The starting design is a nanobody directed at a response regulator from Vannielia litorea. It sits against the target's helices and neighboring loops, using all three CDR loops and part of its framework.

Target sequence: MTTVLILEDDLEFANLLKMGLESRGHEAEIVRSSHLAIERLEQGGIGMVLADIYIKEGGAPVPDGGLRLTGMITKARLSVRPPDWAKVPVVVITGALPRPGQSEILSVASSLGADGVLAKPFTPDDLHMEMLRLLPEID

Starting binder sequence: EVQLVESGGGLVQPGGSLRLSCAASGGTSSTYLWGWFRQAPGKEREFVAAIIQIVDLTAYADSVKGRFTISADNSKNTAYLQMNSLKPEDTAVYYCAKGSSSPDFDWGQGTLVTVSS

The two are predicted to dock like this:
């Protein structure tokens, strides 16, 4: 059983992910900003982060999403005494990749320290397989 | 909406140095992700360096680690790429990129760097 922290502003999609995780015996918590994600991570008990690159405010995309969160976690991970919450795997979610610009953003995400990337659309099985890869203790 | 203007390219001998600049204007003033990419003739554009200003986190392609340094100056809305120990393989058009409120990068027009004796 792993508690997954989901950074996603699309609550319908976030709840579908949560339902999929719960059907496999995991827990999920949803936050809508990178600031709230860090606050929750600092409380402990999170085993994995799933973060959408794109977060919207007032209907427009803003750069306060999965890339910023990934960078904040990586900075903490590389510190002299990394906190336990910074050691959890980070998977970045992106929209469908029909455009060349989408591939460059994935290169940035990987270079910033994302441990995995999932492109929409993906299935609950795809998410489970990524969790097995990153958390080998999960059965 | 955001306009990016690169400068500082030119011809340099192997082992030399150049400093590229990228000034942003127009659009939103929110700048937390800058990137540099490059494209050599007949090749696809490749990642060079990125910086997330808020957390002061940098990332580099393996081919430039230790030689290139990305930085940014919030007061000037400008990013920089310091390129040292230049090699002929570094010859390319260098593009500045900025993550903003758009789901894609904003791109500059590019600046040519030629490393040749």
């Amino acid at each position: 059983m792993t508690t997954v922290l989901i950074l996603e502003d699309d609550l319908e999609f976030a709840n579908l992910l949560k339902m999929g995780l719960e059907s496999r015996g995991h827990e999920a918590e949803i936050v809508r900003s990178s600031h709230l994600a860090i606050e929750r991570l600092e409380q402990g008990g999170i085993g994995m982060v799933l973060a959408d690159i794109y977060i919207k405010e007032g209907g427009a995309p803003v750069p306060d999403g999965g890339l910023r969160l990934t960078g904040m976690i990586t900075k903490a991970r590389l510190s002299v005494r990394p906190p336990d919450w910074a050691k959890v795997p980070v998977v970045v979610i992106t929209g469908a990749l029909p455009r060349p610009g989408q591939s460059e953003i994935l290169s940035v995400a990987s270079s910033l320290g994302a441990d995995g990337v999932l492109a929409k659309p993906f299935t609950p099985d795809d998410l489970h397989m990524e969790m097995l890869r990153l958390l080998p203790e999960i059965d | 909406e955001v306009q990016l203007v690169e400068s500082g390219g030119g011809l340099v001998q192997p082992g030399g140095s150049l400093r590229l600049s990228c000034a942003a204007s127009g659009g939103t003033s929110s700048t937390y992700l800058w990137g540099w990419f490059r494209q050599a003739p007949g090749k696809e554009r490749e990642f060079v360096a990125a910086i997330i200003q808020i957390v002061d986190l940098t990332a580099y392609a393996d081919s430039v680690k230790g030689r290139f340094t990305i930085s940014a100056d919030n007061s000037k809305n400008t990013a920089y790429l310091q390129m040292n120990s230049l090699k002929p393989e570094d010859t390319a058009v260098y593009y500045c990129a900025k993550g903003s409120s758009s789901p894609d990068f904003d791109w500059g027009q590019g600046t040519l760097v030629t490393v040749s004796s």

Numbering is sequential along each chain, with no antibody scheme. CDR2 lies against target R68, G71, M72, K75 and L112, while CDR1 and CDR3 reach target Y54, P61 and P63. Binder F37, F47, F105 and W107 cover the helix around target E104 and V108, where binder R45 forms a salt bridge with E104.

All structures and effects on binding here are computed, and none has been tested experimentally.

## Step 1: I54→F

How does I54→F compare with the starting design in affinity?

Prediction: It far outperforms the start and is carried forward. In CDR2, isoleucine rests against target R68, whereas the larger phenylalanine finds no steady partner, so these contacts do not explain the gain.

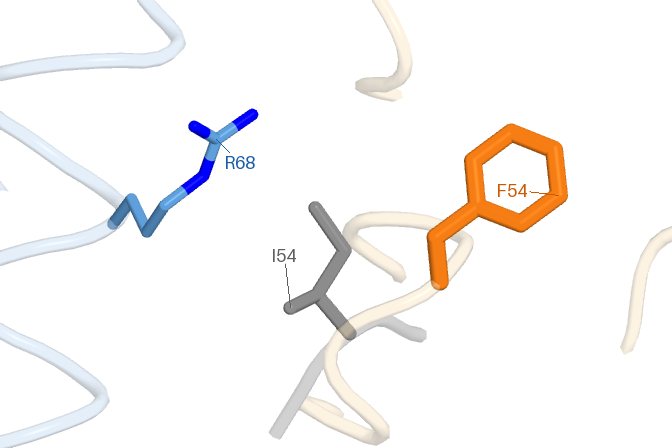
I54→F near target R68, with the old side chain gray, the new one orange and target residues blue. Each close-up shows one of several predicted models, with close polar atoms joined by dashes; only those that persist from model to model count as bonds in the text.

## Step 2: T31→N + Y32→V + S102→I

Does T31→N + Y32→V + S102→I enhance binding over the best design so far?

Prediction: No, it reduces binding and is dropped. CDR1 loses T31's contact with target V62 and Y32's backbone hydrogen bond to target D64. In CDR3, position 102 trades a backbone hydrogen bond to target Y54 for nonpolar contact with P61, V62 and P63, and the binder shifts.

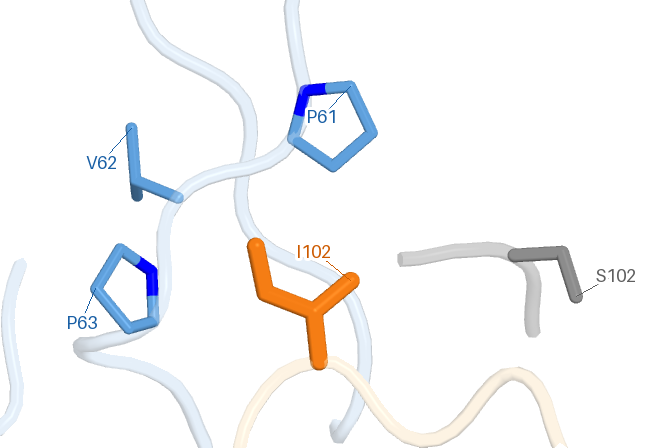
S102→I near target P61, V62 and P63, with the old binder overlaid on the new pose.

## Step 3: Y32→L

How does binding shift, if at all, with Y32→L?

Prediction: It shifts sharply downward, so tyrosine stays. Leucine loses the backbone hydrogen bond to target D64 and makes no lasting contact, while CDR2's contacts rearrange. In this setting, tyrosine may help seat CDR1.

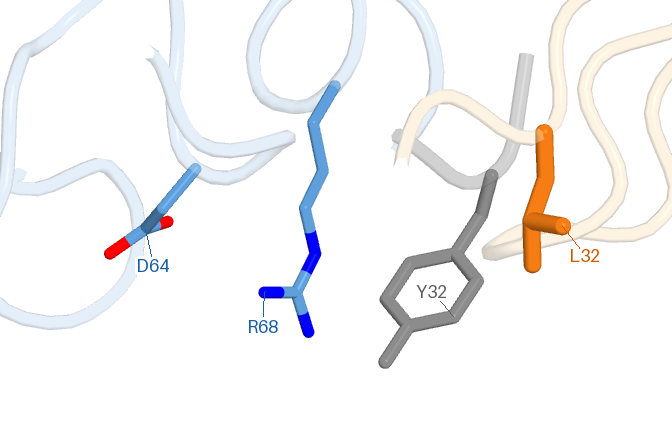
Y32→L beside target D64 and R68.

## Step 4: V55→M + L57→Y + S101→I

How does V55→M + L57→Y + S101→I look for binding?

Prediction: Very poor; binding deteriorates greatly, and the set is discarded. Beforehand, binder V55 meets target R68, binder L57 meets R68, G71 and K75, and binder S101 grazes A60 and P61. The variant cannot be placed reliably, so crowding by bulkier side chains is only a guess.

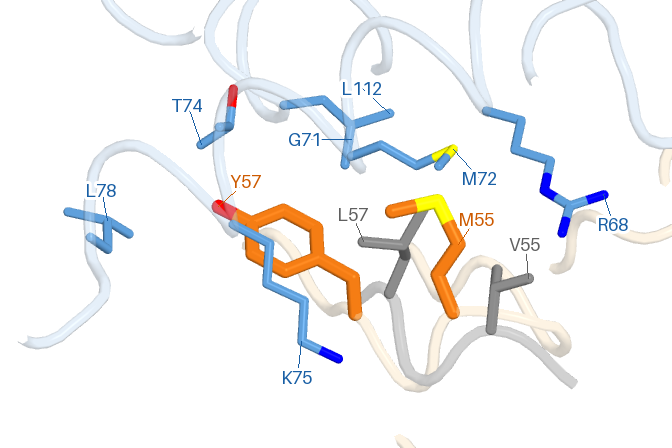
L57→Y and V55→M near target R68, G71, M72 and K75.

## Step 5: S30→A + I52→M + S101→D

True or false: S30→A + I52→M + S101→D would cost some binding.

Prediction: False; binding improves, and all three are carried forward. In CDR2, methionine keeps isoleucine's contact with target L67 and also reaches L112, plausibly because its flexible, nonpolar chain fits between leucines. Position 30 loses a faint touch on target V62, and position 101 still only skims the loop around target P61. The pose also shifts, and no mutation can be credited alone.

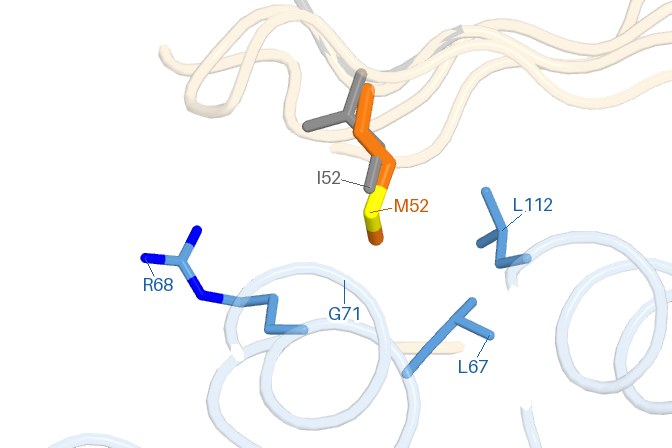
I52→M near target L67 and L112, with the old binder overlaid on the new pose.

## Step 6: A50→W

How does A50→W compare with the best design so far in affinity?

Prediction: It falls far short, and alanine stays. Where this small CDR2 residue grazes target V108, tryptophan presses on V108, S111 and L112 and hydrogen-bonds to S111. However, binder F37 and F47 lose target V108, and binder R45 loses its salt bridge. The bulky ring probably wedges the framework away.

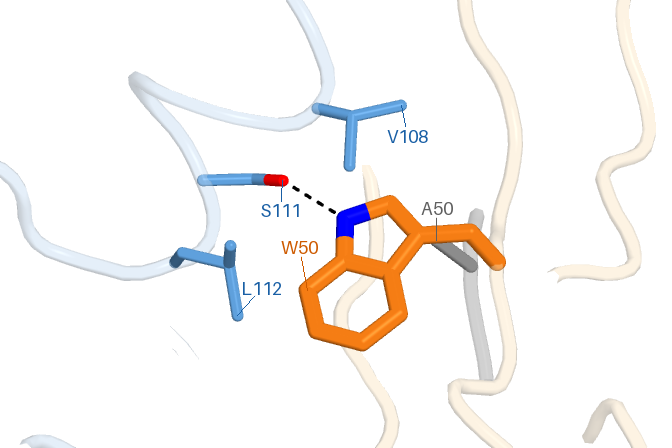
A50→W against target V108, S111 and L112.

## Step 7: D104→L

Does D104→L enhance binding?

Prediction: No, it reduces binding and is not kept. This CDR3 aspartate forms a salt bridge with target R99, whereas leucine leans on target Y54. Nonpolar contact apparently cannot replace the charge pair.

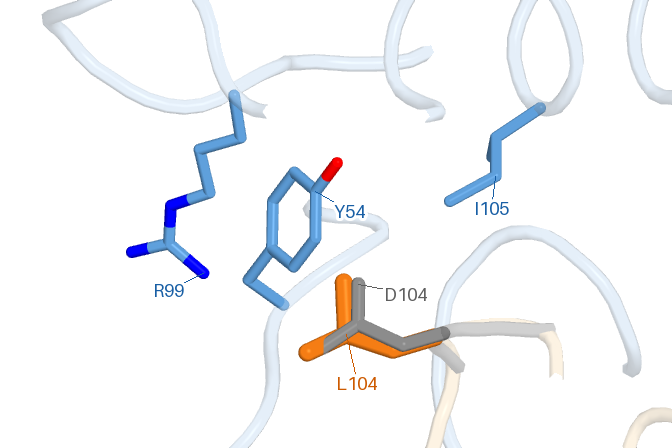
D104→L near target Y54, R99 and I105.

## Step 8: Y32→R + F54→W + D104→I

Which way, if any, does binding move with Y32→R + F54→W + D104→I?

Prediction: It moves steeply downward, and none is retained. Position 32 loses its contacts with target P63 and R68, while position 54 keeps target R68 but exchanges M72 for V62. Isoleucine at 104 lies against target R99 and nearby residues without the salt bridge. The pose shifts, and binder P103 leaves target I53 and Y54.

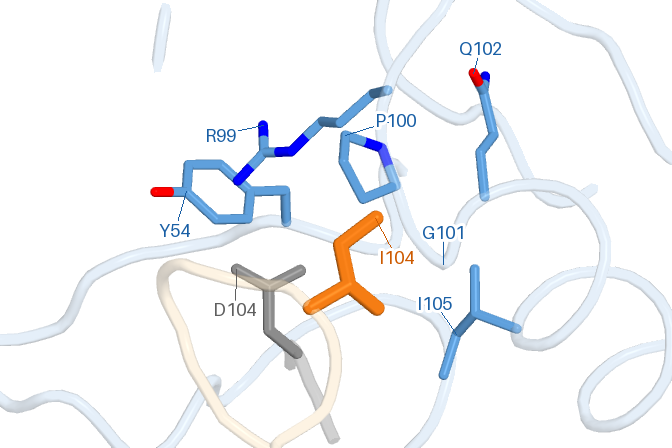
D104→I near target R99, G101, Q102 and I105.

## Step 9: L33→F + L57→I + D104→P

What is the outlook for binding with L33→F + L57→I + D104→P?

Prediction: Poor; binding deteriorates greatly, and the variant is set aside. Phenylalanine at CDR1 position 33 meets target L67 and V108 more fully than leucine, but position 57 trades target G71 and T74 for K75. Proline at 104 forfeits the salt bridge to target R99, and the binder moves.

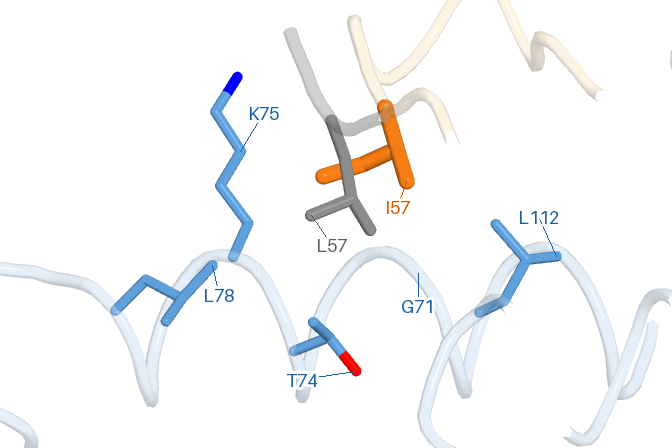
L57→I near target G71, T74, K75 and L112.

## Step 10: F54→L + D101→L + D104→Y

True or false: F54→L + D101→L + D104→Y would weaken binding.

Prediction: True, much binding is lost, and the set is dropped. Position 54 goes from resting on target R68 and M72 to brushing P63 and R68, while leucine at 101 settles on target P61. Tyrosine at 104 spreads across target Y54, R99 and I105, but has no negative charge to pair with the arginine.

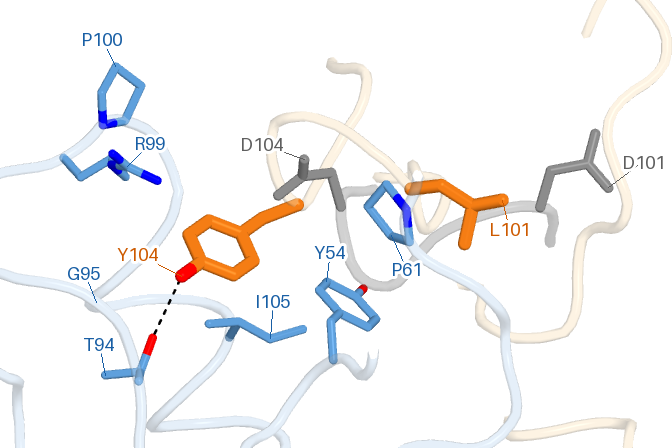
D104→Y and D101→L near target Y54, P61, R99 and I105.

## Step 11: A30→S + Y32→L + V55→I

How does A30→S + Y32→L + V55→I compare with the best design so far in affinity?

Prediction: It outperforms that design and is carried forward. Isoleucine at 55, slightly larger than valine, adds target G71 while keeping M72 and K75, and binder D56 gains a backbone hydrogen bond to target K75. Position 30 has no steady partner either way. Leucine at 32 preserves tyrosine's contacts with target P63 and R68, suggesting that its cost in step 3 depends on context. The individual contributions remain unresolved.

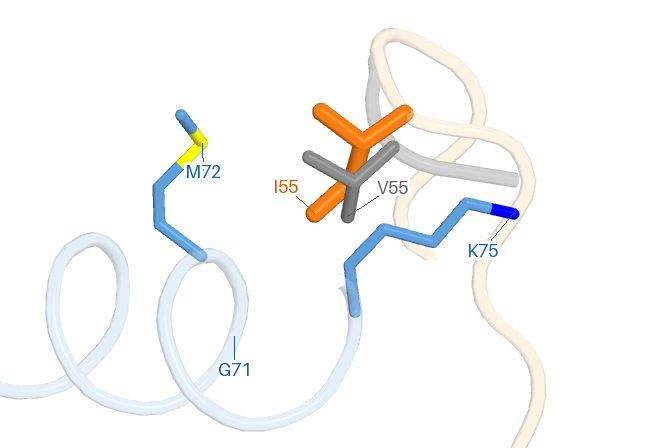
V55→I against target G71, M72 and K75.

## Step 12: M52→Q + I55→R + D56→R

Does M52→Q + I55→R + D56→R strengthen binding?

Prediction: No, it greatly reduces binding and is discarded. Binder M52 and I55 provide nonpolar contact around target G71, and binder D56 bonds to target K75. No dependable pose emerges for the variant, but arginines may be unwelcome near the target's positively charged R68 and K75.

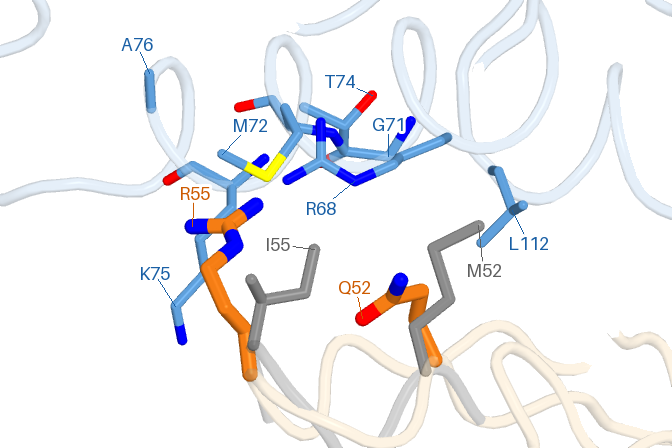
I55→R and M52→Q near target R68, G71 and K75, with the variant overlaid on the earlier pose.

## Step 13: I55→Y + A59→V + D101→L

How does binding shift, if at all, with I55→Y + A59→V + D101→L?

Prediction: It shifts far downward, so none is kept. Tyrosine at 55 gains a hydrogen bond to target R68 but no longer nestles against G71 and K75. Positions 59 and 101 keep their partners, while binder F47 loses target S107 and binder F54 loses target M72. Added bulk may disturb the fit.

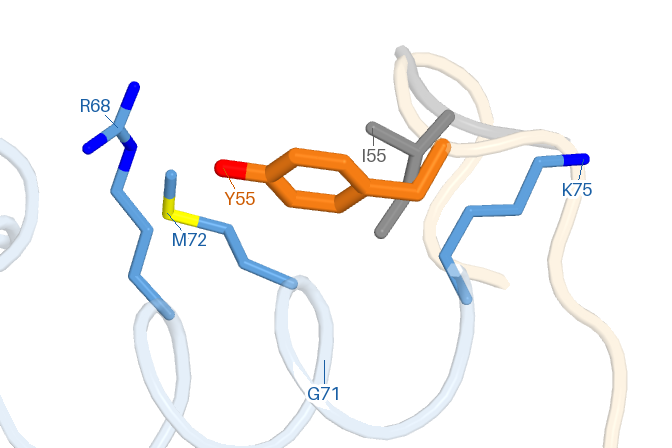
I55→Y near target R68, G71, M72 and K75.

## Step 14: L57→E + D101→S + D104→T

How does L57→E + D101→S + D104→T look for binding?

Prediction: Very poor; binding drops sharply, and the set is rejected. A charge replaces the leucine covering target G71, T74 and L112, and threonine replaces the aspartate bonded to target Y54 and R99. Position 101 has only light contacts to lose. The new pose is too uncertain to interpret.

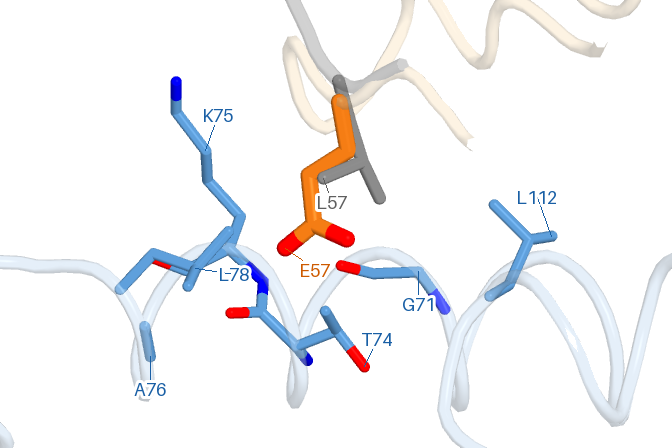
L57→E near target G71, T74 and L112, with the variant overlaid on the earlier pose.

## Step 15: F105→R

True or false: F105→R would cost some binding.

Prediction: True, the loss is large, and phenylalanine stays. Its ring in CDR3 covers target E104, I105 and V108, whereas arginine finds no stable contact. The pose shifts, and binder L32 loses target P63 and R68. This largely nonpolar patch seems to suit a ring better than a charge.

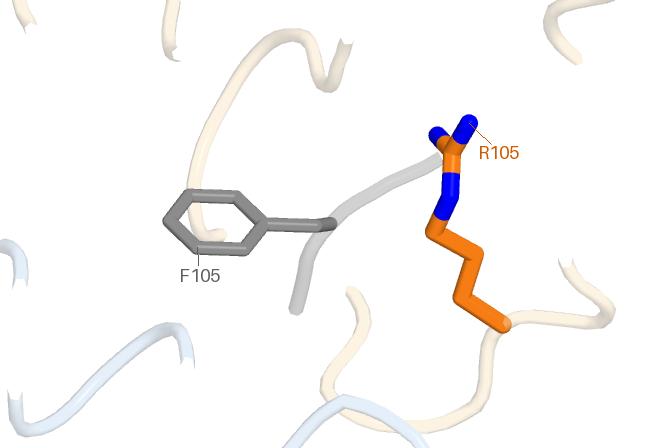
F105→R, with the old binder overlaid on the new pose.

## Step 16: Q53→S + G99→L + D101→S

How does Q53→S + G99→L + D101→S compare with the best design so far in affinity?

Prediction: It matches that design closely and is not adopted. Position 53 has no steady partner before or after, leucine at 99 adds just a graze on target L67, and position 101 still skims target P61, V62 and P63. Contacts lost elsewhere appear tolerable.

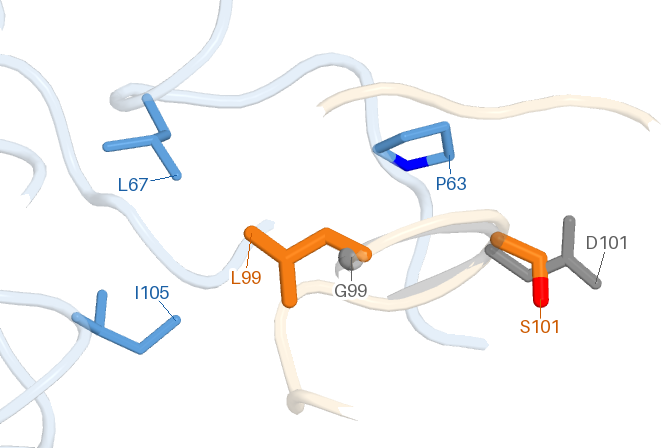
D101→S and G99→L near target P63, L67 and I105.

## Step 17: D56→E

Does D56→E enhance binding?

Prediction: No, binding is essentially unaltered, and aspartate stays. Both residues make a backbone hydrogen bond to target K75, which probably depends little on side-chain length.

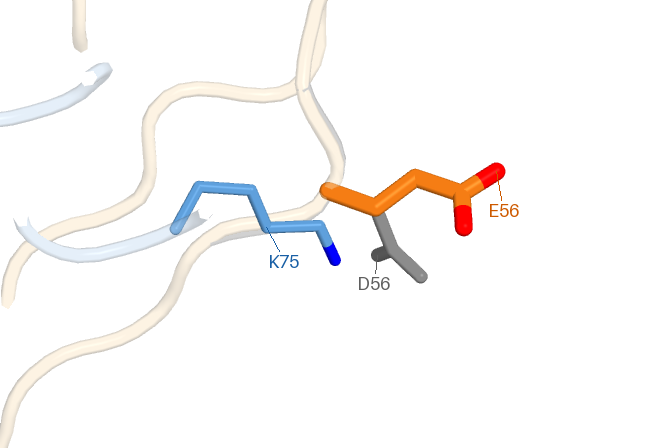
D56→E beside target K75.

## Step 18: Q53→E + T58→S + D101→S

Which way, if any, does binding move with Q53→E + T58→S + D101→S?

Prediction: It hardly moves, and the set is not adopted. CDR2 positions 53 and 58 remain without steady contacts. Position 101 goes from light touches to a backbone-to-backbone hydrogen bond with target V62, while binder F54 loses target M72.

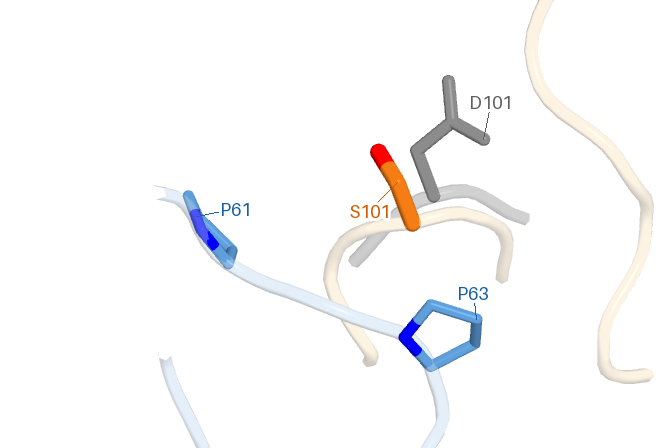
D101→S near target P61 and P63.

## The best design and what the target wants

The best design overall comes from step 11. It differs from the start by Y32→L + I52→M + I54→F + V55→I + S101→D and is predicted to bind far better, with a confidently modeled interface.

Final binder sequence: EVQLVESGGGLVQPGGSLRLSCAASGGTSSTLLWGWFRQAPGKEREFVAAIMQFIDLTAYADSVKGRFTISADNSKNTAYLQMNSLKPEDTAVYYCAKGSDSPDFDWGQGTLVTVSS

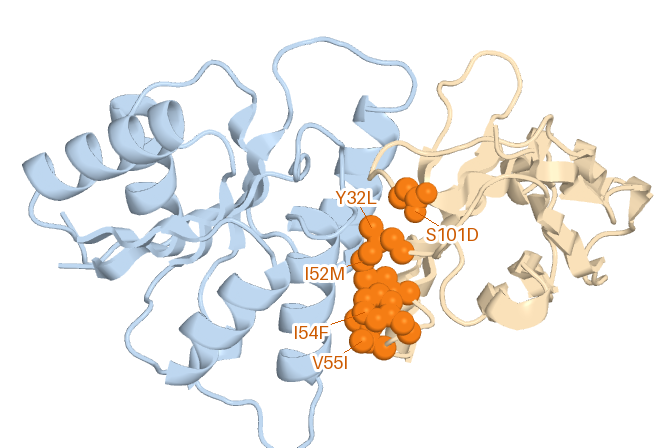
The whole final complex, with the target pale blue, the binder pale orange and side chains that differ from the start as orange spheres.

The predictions favor a nonpolar CDR2 face against the target's helices: flexible M52, aromatic F54, and branched I55 and L57, together covering target R68, G71, M72, T74, K75 and L112. They also favor aromatic F105 over target I105 and V108, and acidic D104 opposite target R99. A small residue at binder position 50 seems to let framework F37, R45 and F47 stay against target E104 and V108.

Binder positions 53, 56, 58, 99 and 101 tolerate some substitutions, while the preference at 32 appears to depend on its surroundings. The models argue against bulk at 50, arginine at 105 and removing the charge at 104. Less directly, since the evidence comes from combined mutations, they also disfavor charged or large aromatic side chains at 55 and 57.